Student: The target is an mRNA interferase from Prevotella sp., and the binder is a 93-residue minibinder.

Target sequence: MVSQFDVYWVDLNPTKGAEMQKIRPCVVVSPNELNEHLQTIIVIPVTSSLHYYPFRVECTIMGKCGEIATDQIRTIDRSRLKNKICQLADKEIEALRGILVEMFQ

Starting design: ESHLEEVYNEFVNAAFIPAPFKYAGEPDEPSSEEDKEFNRAFLDIERRFDEFLASGKANLDTLEAFFREFAREHAHILGNAQEIADEVMARAR

The predicted pose of the binder on its target:
Amino acid sequence: MVSQFDVYWVDLNPTKGAEMQKIRPCVVVSPNELNEHLQTIIVIPVTSSLHYYPFRVECTIMGKCGEIATDQIRTIDRSRLKNKICQLADKEIEALRGILVEMFQ
Amino acid sequence: ESHLEEVYNEFVNAAFIPAPFKYAGEPDEPSSEEDKEFNRAFLDIERRFDEFLASGKANLDTLEAFFREFAREHAHILGNAQEIADEVMARAR
Repeated sequence: MVSQFDVYWVDLNPTKGAEMQKIRPCVVVSPNELNEHLQTIIVIPVTSSLHYYPFRVECTIMGKCGEIATDQIRTIDRSRLKNKICQLADKEIEALRGILVEMFQ
Repeated sequence: ESHLEEVYNEFVNAAFIPAPFKYAGEPDEPSSEEDKEFNRAFLDIERRFDEFLASGKANLDTLEAFFREFAREHAHILGNAQEIADEVMARAR
């Protein structure tokens, strides 16, 4: 049901301090073998603010340009997943896989 | 997933994707007032759609009215939502 490289709306709240609830598109990056068994999902948020930081991956979500903010990778409970938006395009998946390997080697 | 849920998801995705939201480089950066209004609108439509489906009155005509009322109430943060409702309903019919 939840598949690797799907994009979902995710409620990333709560956070600490004065922060309010924040709902953002996020890319599912946990493998399907874990997604089938665990209550938790690993996601990477997408931002429309293009800062061009190292290890960020450009993407297009329903015609809007964004960055997959790999530096903000996070484990969440499934209850934070809202609507499915789409799946990443194959080129974006390839780029993201490469960056994730590079980040953790 | 029912046809009404598919049409709802299409509306939500189209209406909320173009709205400005941003992710600063820092994990705990405070939300702007626009971010807070965006989040409230998202949670509002989710709750109201659950109530709409439970109402016993859910069909394409009442769904269209639901979208238009929501779009009118949130026009200040979702400026294209009325046009999106038109497009989504034209495709659904």

How does this design sit on the target?

Tutor: Every structure and every verdict on binding here comes from computation, not measurement. Two binder helices meet around the target's Trp9. From the first, Phe16 and Ile17 pack against it and Asn13 hydrogen-bonds to it, while the second adds Phe38 and Phe42. The binder's Asp35 and Glu46 form salt bridges with target Lys22 and Lys82. This is our first template, the design that mutations are made on and compared with until a better one replaces it.

Student: Binder Pro27, in the loop between the helices, has no lasting contact with the target. What does P27A do?

Tutor: It is predicted to be harmless, and the template stays. Alanine only grazes target Lys22 and Gln72, so little seems to be gained or lost.

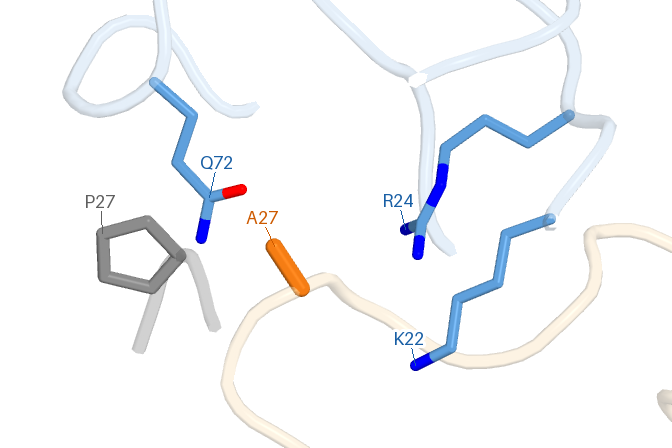
P27A, with the old side chain in gray, the new one in orange, and target Lys22, Arg24 and Gln72 in blue. Here and below, any dashes link polar atoms that lie close in one sampled model; the description keeps to bonds found in a majority of the models.

Student: In the first helix, Phe16 rests against target Trp9. What about F16V?

Tutor: That is a large predicted loss, with no reliable placement of the binder. Valine is probably too short to cover the tryptophan, and its branching suits a helix poorly.

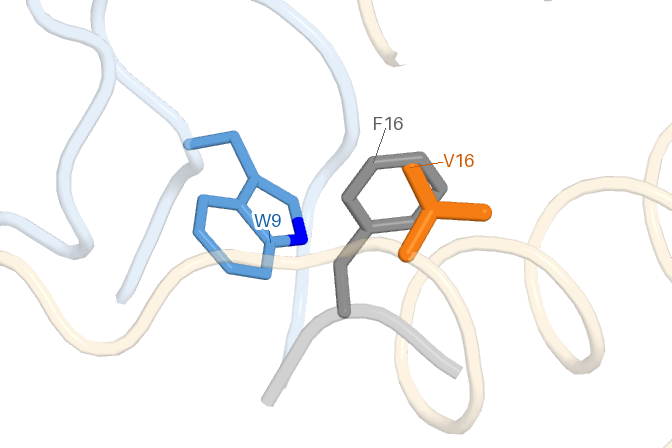
F16V laid onto the template's pose, beside target Trp9.

Student: Binder Asn13 hydrogen-bonds to the target's Trp9 and Lys84 backbone, and touches its Met62 and Ile85. How does N13G fare?

Tutor: It is expected to hurt. Glycine hardly reaches the target, and the binder shifts, making some new contacts elsewhere. These apparently cannot replace the asparagine's hydrogen bonds, and glycine may also loosen the helix.

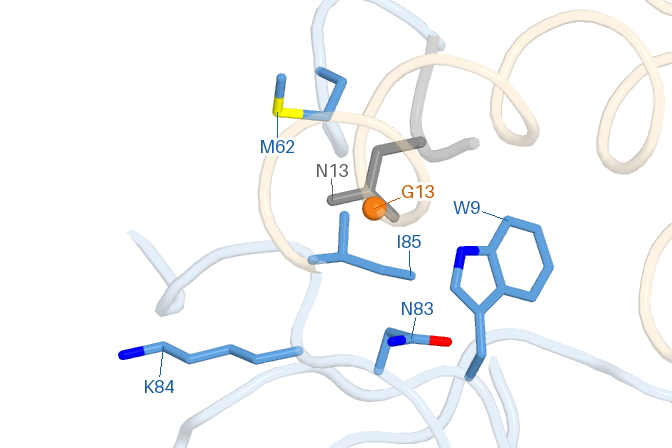
N13G among target Trp9, Met62, Lys84 and Ile85.

Student: Phe42, in the second helix, lies against target Trp9, Ile23 and Lys82. What happens with F42E?

Tutor: It is predicted to be very harmful, leaving no dependable pose. Although a lysine is nearby, the tryptophan and isoleucine make this a greasy spot where burying a charge is likely costly.

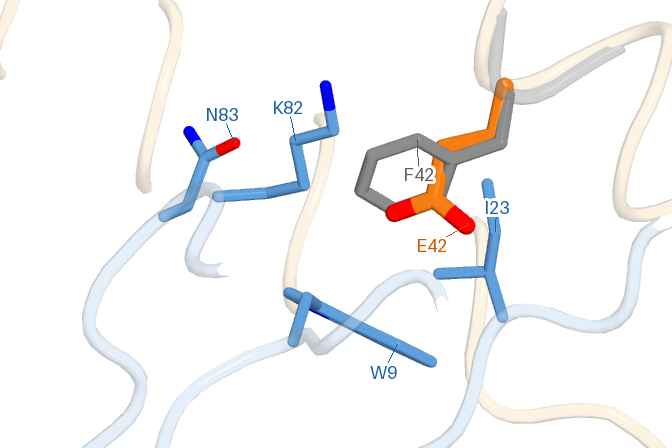
F42E laid onto the template's pose, near target Trp9, Ile23 and Lys82.

Student: And P30E, at a loop proline that keeps no regular contact with the target?

Tutor: No real change is predicted, so it is not carried forward. Binder Phe21 picks up target Lys64, but the glutamate finds no steady partner and probably faces solvent.

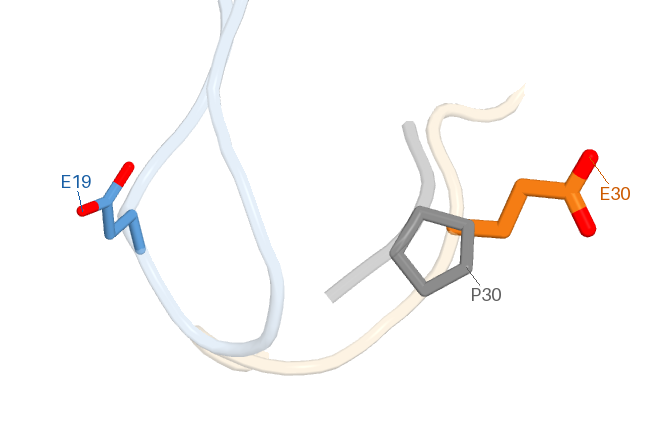
P30E with target Glu19.

Student: Ala14, in the first helix, just brushes target Met62. What does A14Y bring?

Tutor: A predicted gain, and this variant becomes the template. Tyrosine packs against Met62, and binder Phe21 adds contact with target Lys64. Methionine pairs well with aromatic rings, so the tyrosine plausibly covers surface that alanine leaves exposed.

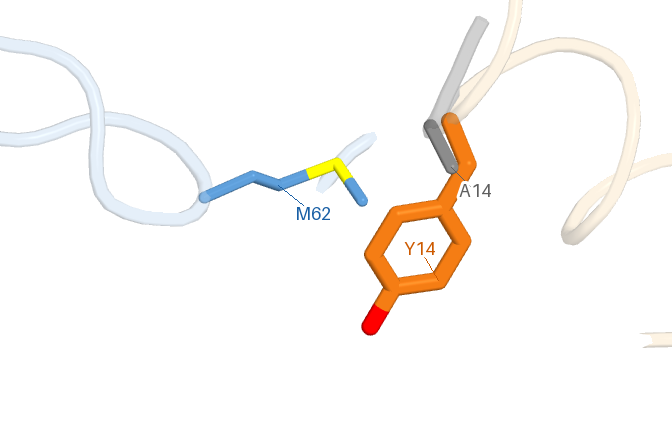
A14Y beside target Met62.

Student: Asp35, in the second helix, forms a salt bridge with target Lys22. What about D35I?

Tutor: The mutation is predicted to be harmful. Isoleucine leans on target Met20 and Lys22, but that packing seems a poor trade for a charge pair.

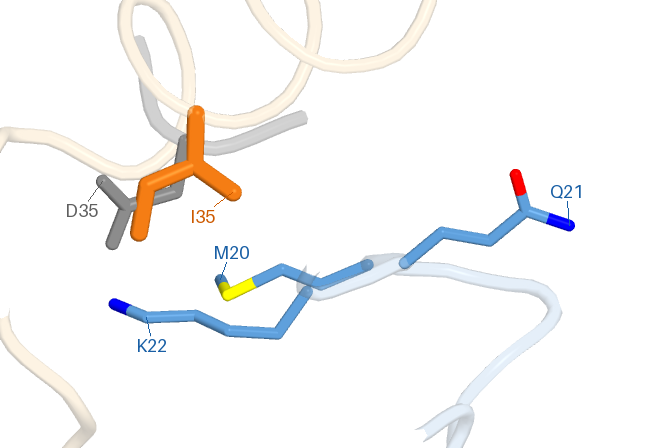
D35I with target Met20, Gln21 and Lys22.

Student: How does F42S do, at the ring that touches target Trp9, Ile23 and Lys82?

Tutor: It is expected to hurt badly, and no trustworthy pose emerges. Serine is uncharged, which suggests that losing the large hydrophobic ring is damaging in itself.

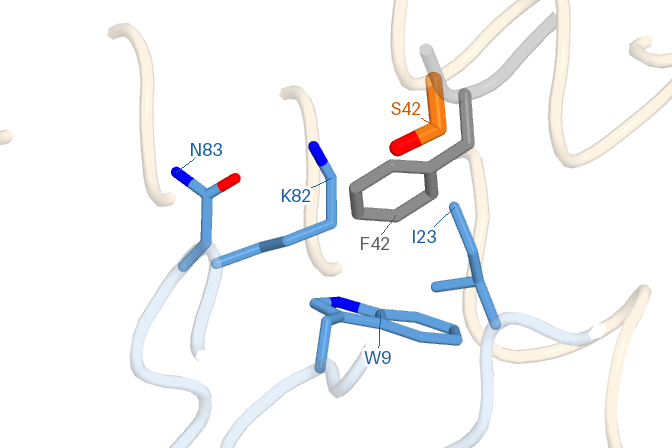
F42S near target Trp9, Ile23 and Lys82.

Student: And F42E at that same patch, now that the template carries Tyr14?

Tutor: Again a large predicted loss, with the binder's position uncertain. Extra packing on the first helix apparently cannot make up for Phe42.

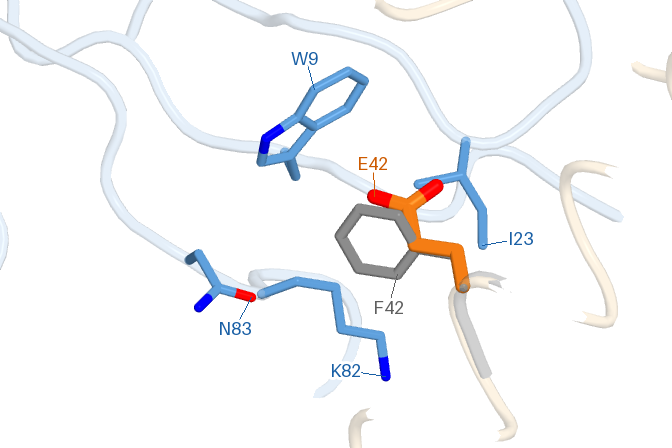
F42E overlaid on the template's pose, with target Trp9, Ile23 and Lys82.

Student: In this template, the loop's Pro30 skims target Gln21. What does P30N do?

Tutor: It is predicted to be very harmful. Asparagine makes no stable contact, binder Phe21 leaves target Thr47, and binder Glu46 loses its salt bridge to target Lys82. Since glutamate is tolerated here in the starting design, the local contacts don't explain so large a drop.

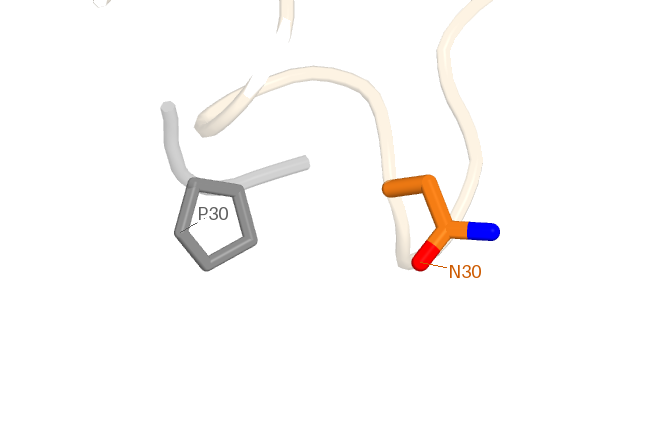
P30N, with the old binder laid onto the new pose and no target residue close enough to draw.

Student: F16P+E46R changes both helices, where Phe16 meets target Trp9 and Glu46 pairs with target Lys82. What is the result?

Tutor: A large predicted loss, without a credible pose. Proline could disrupt the helix and uncover Trp9, while arginine could repel Lys82. F16V makes the first mutation a suspect, but this variant cannot divide the blame.

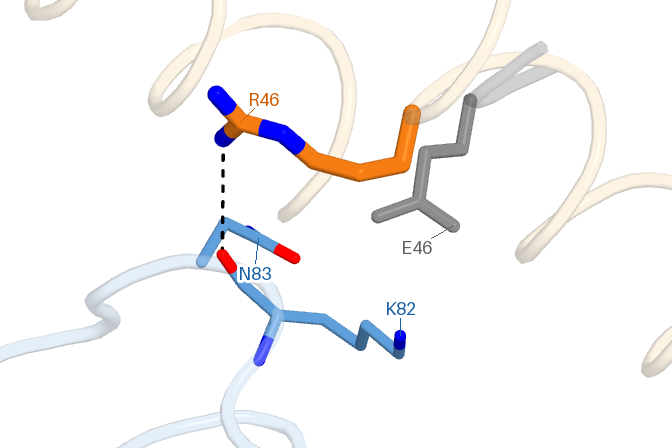
E46R beside target Lys82 and Asn83.

Student: What about Y8L+D35S? Tyr8, in the first helix, grazes target Asn83, and Asp35 has its salt bridge to target Lys22.

Tutor: Together they are expected to hurt. Leu8 has no steady partner, and Ser35 scarcely reaches Lys22. Losing the charge pair would fit with D35I, though Y8L may contribute.

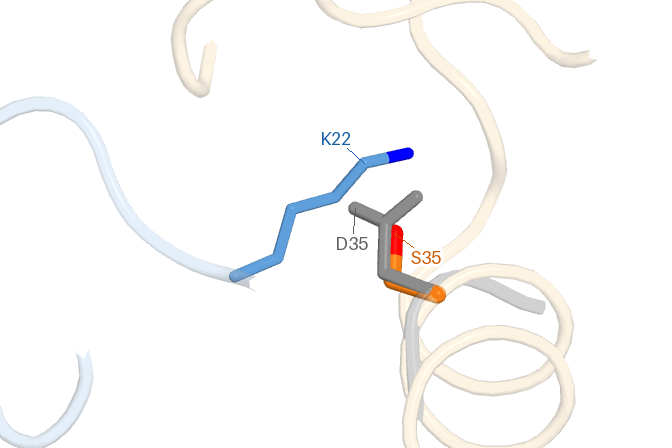
D35S beside target Lys22.

Student: Phe21, late in the first helix, contacts target Pro25, Val46, Thr47, Ser48 and Lys64, and its backbone hydrogen-bonds to Ser48. How does F21L fare?

Tutor: It is predicted to be helpful and joins Tyr14 in the template. Leucine keeps Val46, Thr47 and Lys64. Binder Ile17 trades target Ile85 for Pro25 and Ile61, and binder Pro18 reaches target Lys64. The benefit may come from how the helix settles in this particular template.

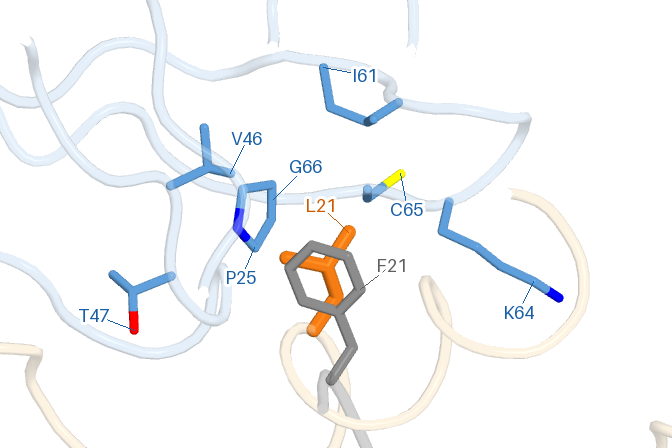
F21L among target Pro25, Val46, Thr47 and Lys64.

Student: The loop's Ser31 hydrogen-bonds to the backbone of target Gln21. What does S31Y give?

Tutor: A predicted loss. Tyrosine lies against target Gln21 and Lys22 and hydrogen-bonds to the target's own Asn13. However, binder Gly25 and Glu26 lose their backbone hydrogen bonds to target Arg24 and Lys22, so accommodating the ring may disturb the loop.

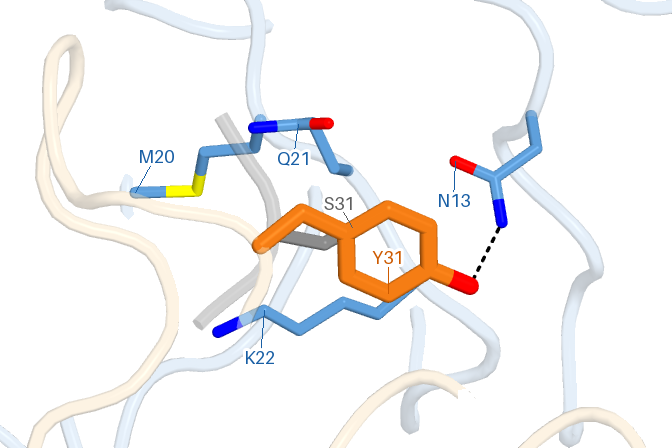
S31Y with target Asn13, Gln21 and Lys22.

Student: Binder Pro20 touches target Trp9 and Pro25, while its helix neighbor Leu21 touches target Val46, Thr47 and Lys64. What about P20F+L21F?

Tutor: The pair is expected to help, and this variant becomes the template. Phe20 spans target Trp9, Arg24, Pro25, Thr47 and Ser48. The restored Phe21 now lies against target Ser48, Ile61, Lys64, Cys65 and Gly66. Only P20F separates this variant from the earlier A14Y template, so it accounts for the advance over that design. It may work through added packing or simply by freeing the helix of a proline.

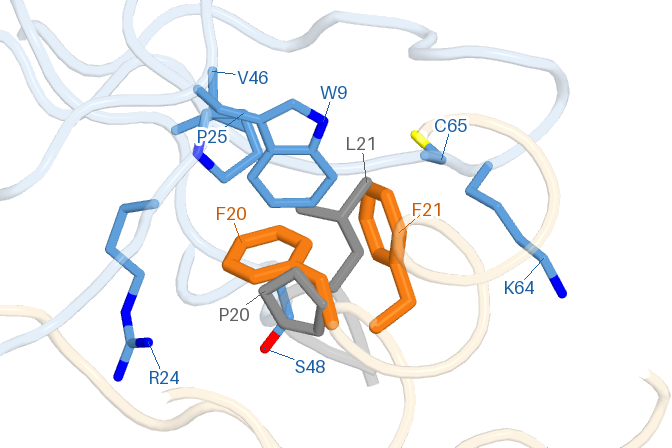
P20F+L21F among target Trp9, Arg24, Pro25, Ser48 and Lys64.

Student: In the loop, the backbones of Ala24 and Gly25 hydrogen-bond to target Ser48 and Arg24, respectively. What does A24G+G25D do?

Tutor: It is predicted to be harmless, and the template is unchanged. The pose shifts, with Asp25 forming a salt bridge to target Arg24 and hydrogen bonds to target Thr47, Ser48 and Ser49. Binder Glu26, however, loses its salt bridge to target Arg56, so gains and losses may cancel.

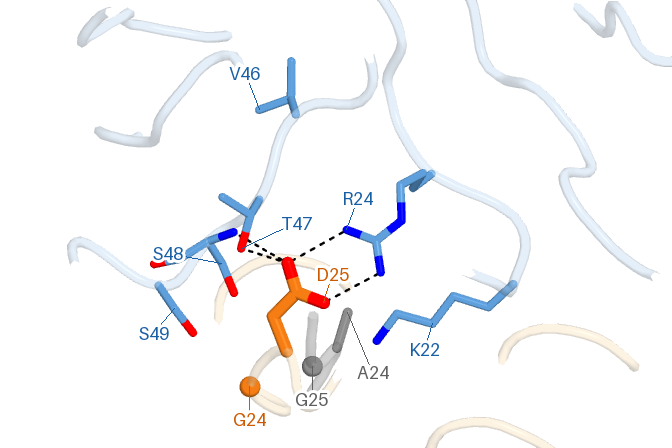
A24G+G25D near target Arg24, Thr47, Ser48 and Ser49.

Student: Leu43, in the second helix, sits against target Gln21 and Ile23. And L43W?

Tutor: It is expected neither to help nor to hurt, so leucine stays. Tryptophan only skims target Asp11, Met20 and Gln21, and nearby contacts reshuffle. The larger ring seems to find no pocket.

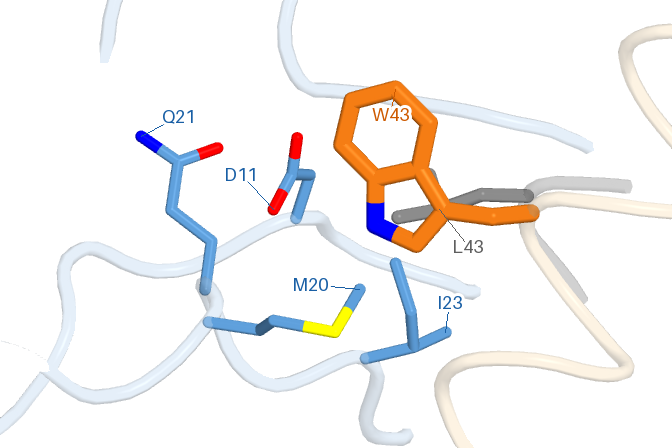
L43W with target Asp11, Met20, Gln21 and Ile23.

Student: On the same helix, Asn39 hydrogen-bonds to the target backbone at Gln21 and Ile23, and touches its Gln21 and Lys22. How does N39T do?

Tutor: The predicted effect is neutral, and it is not kept. Threonine gives up those bonds and rests on target Met20 and Gln21. Perhaps that packing compensates, or the bonds are worth little more than bonds to water.

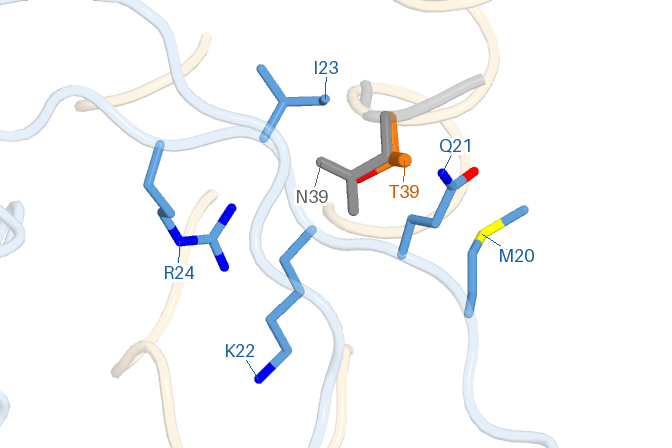
N39T among target Met20, Gln21, Lys22 and Ile23.

Student: What about F20S+P30A? Binder Phe20 covers target Trp9, Arg24, Pro25, Thr47 and Ser48, while Pro30 now lightly touches target Lys22.

Tutor: The combination is predicted to be harmless, and the template stands. Ser20 keeps only Trp9, Ala30 still grazes Lys22, and binder Phe21 regains a backbone hydrogen bond to target Ser48. Removing proline at position 20 may therefore matter more than adding a ring, though P30A could be masking a cost.

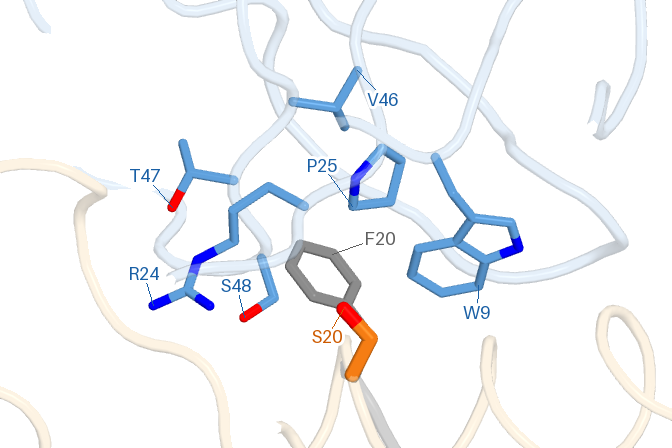
F20S with target Trp9, Arg24, Pro25, Thr47 and Ser48.

Student: Which design comes out best overall?

Tutor: The template carrying A14Y+P20F, with position 21 back at its original phenylalanine. It is a large predicted gain over the start, with a confidently modelled interface.

Final design: ESHLEEVYNEFVNYAFIPAFFKYAGEPDEPSSEEDKEFNRAFLDIERRFDEFLASGKANLDTLEAFFREFAREHAHILGNAQEIADEVMARAR

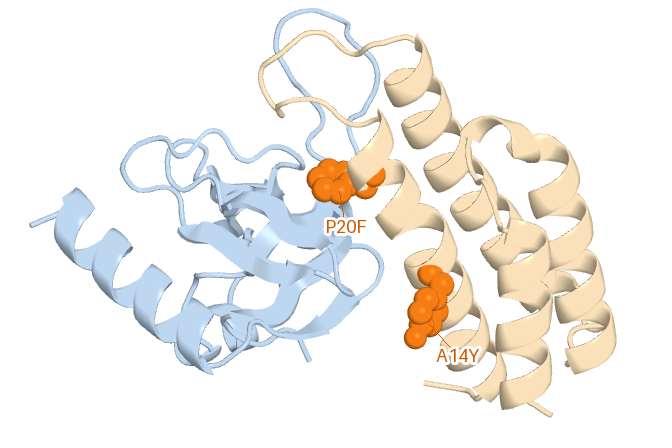
The whole final complex, with the target pale blue, the binder pale orange and the side chains changed by A14Y+P20F as orange spheres.

Student: So what does this target want from a binder?

Tutor: The predictions favor hydrophobic cover around target Trp9, above all from binder Phe16 and Phe42, with the binder's Asn13 supplying hydrogen bonds alongside. They also favor tyrosine at binder position 14, against target Met62, and a replacement for proline at 20, where phenylalanine is the best-supported choice. Position 21 takes a hydrophobic side chain, leucine or phenylalanine, and position 35 prefers aspartate near target Lys22 and Arg24. Positions 39 and 43 appear more forgiving.

They argue against small or charged replacements for the rings at 16 and 42, glycine at 13, loss of the acid at 35, asparagine at 30 and tyrosine at 31. A new contact is not enough for a predicted gain in binding, so weigh each one against what the rest of the interface gives up.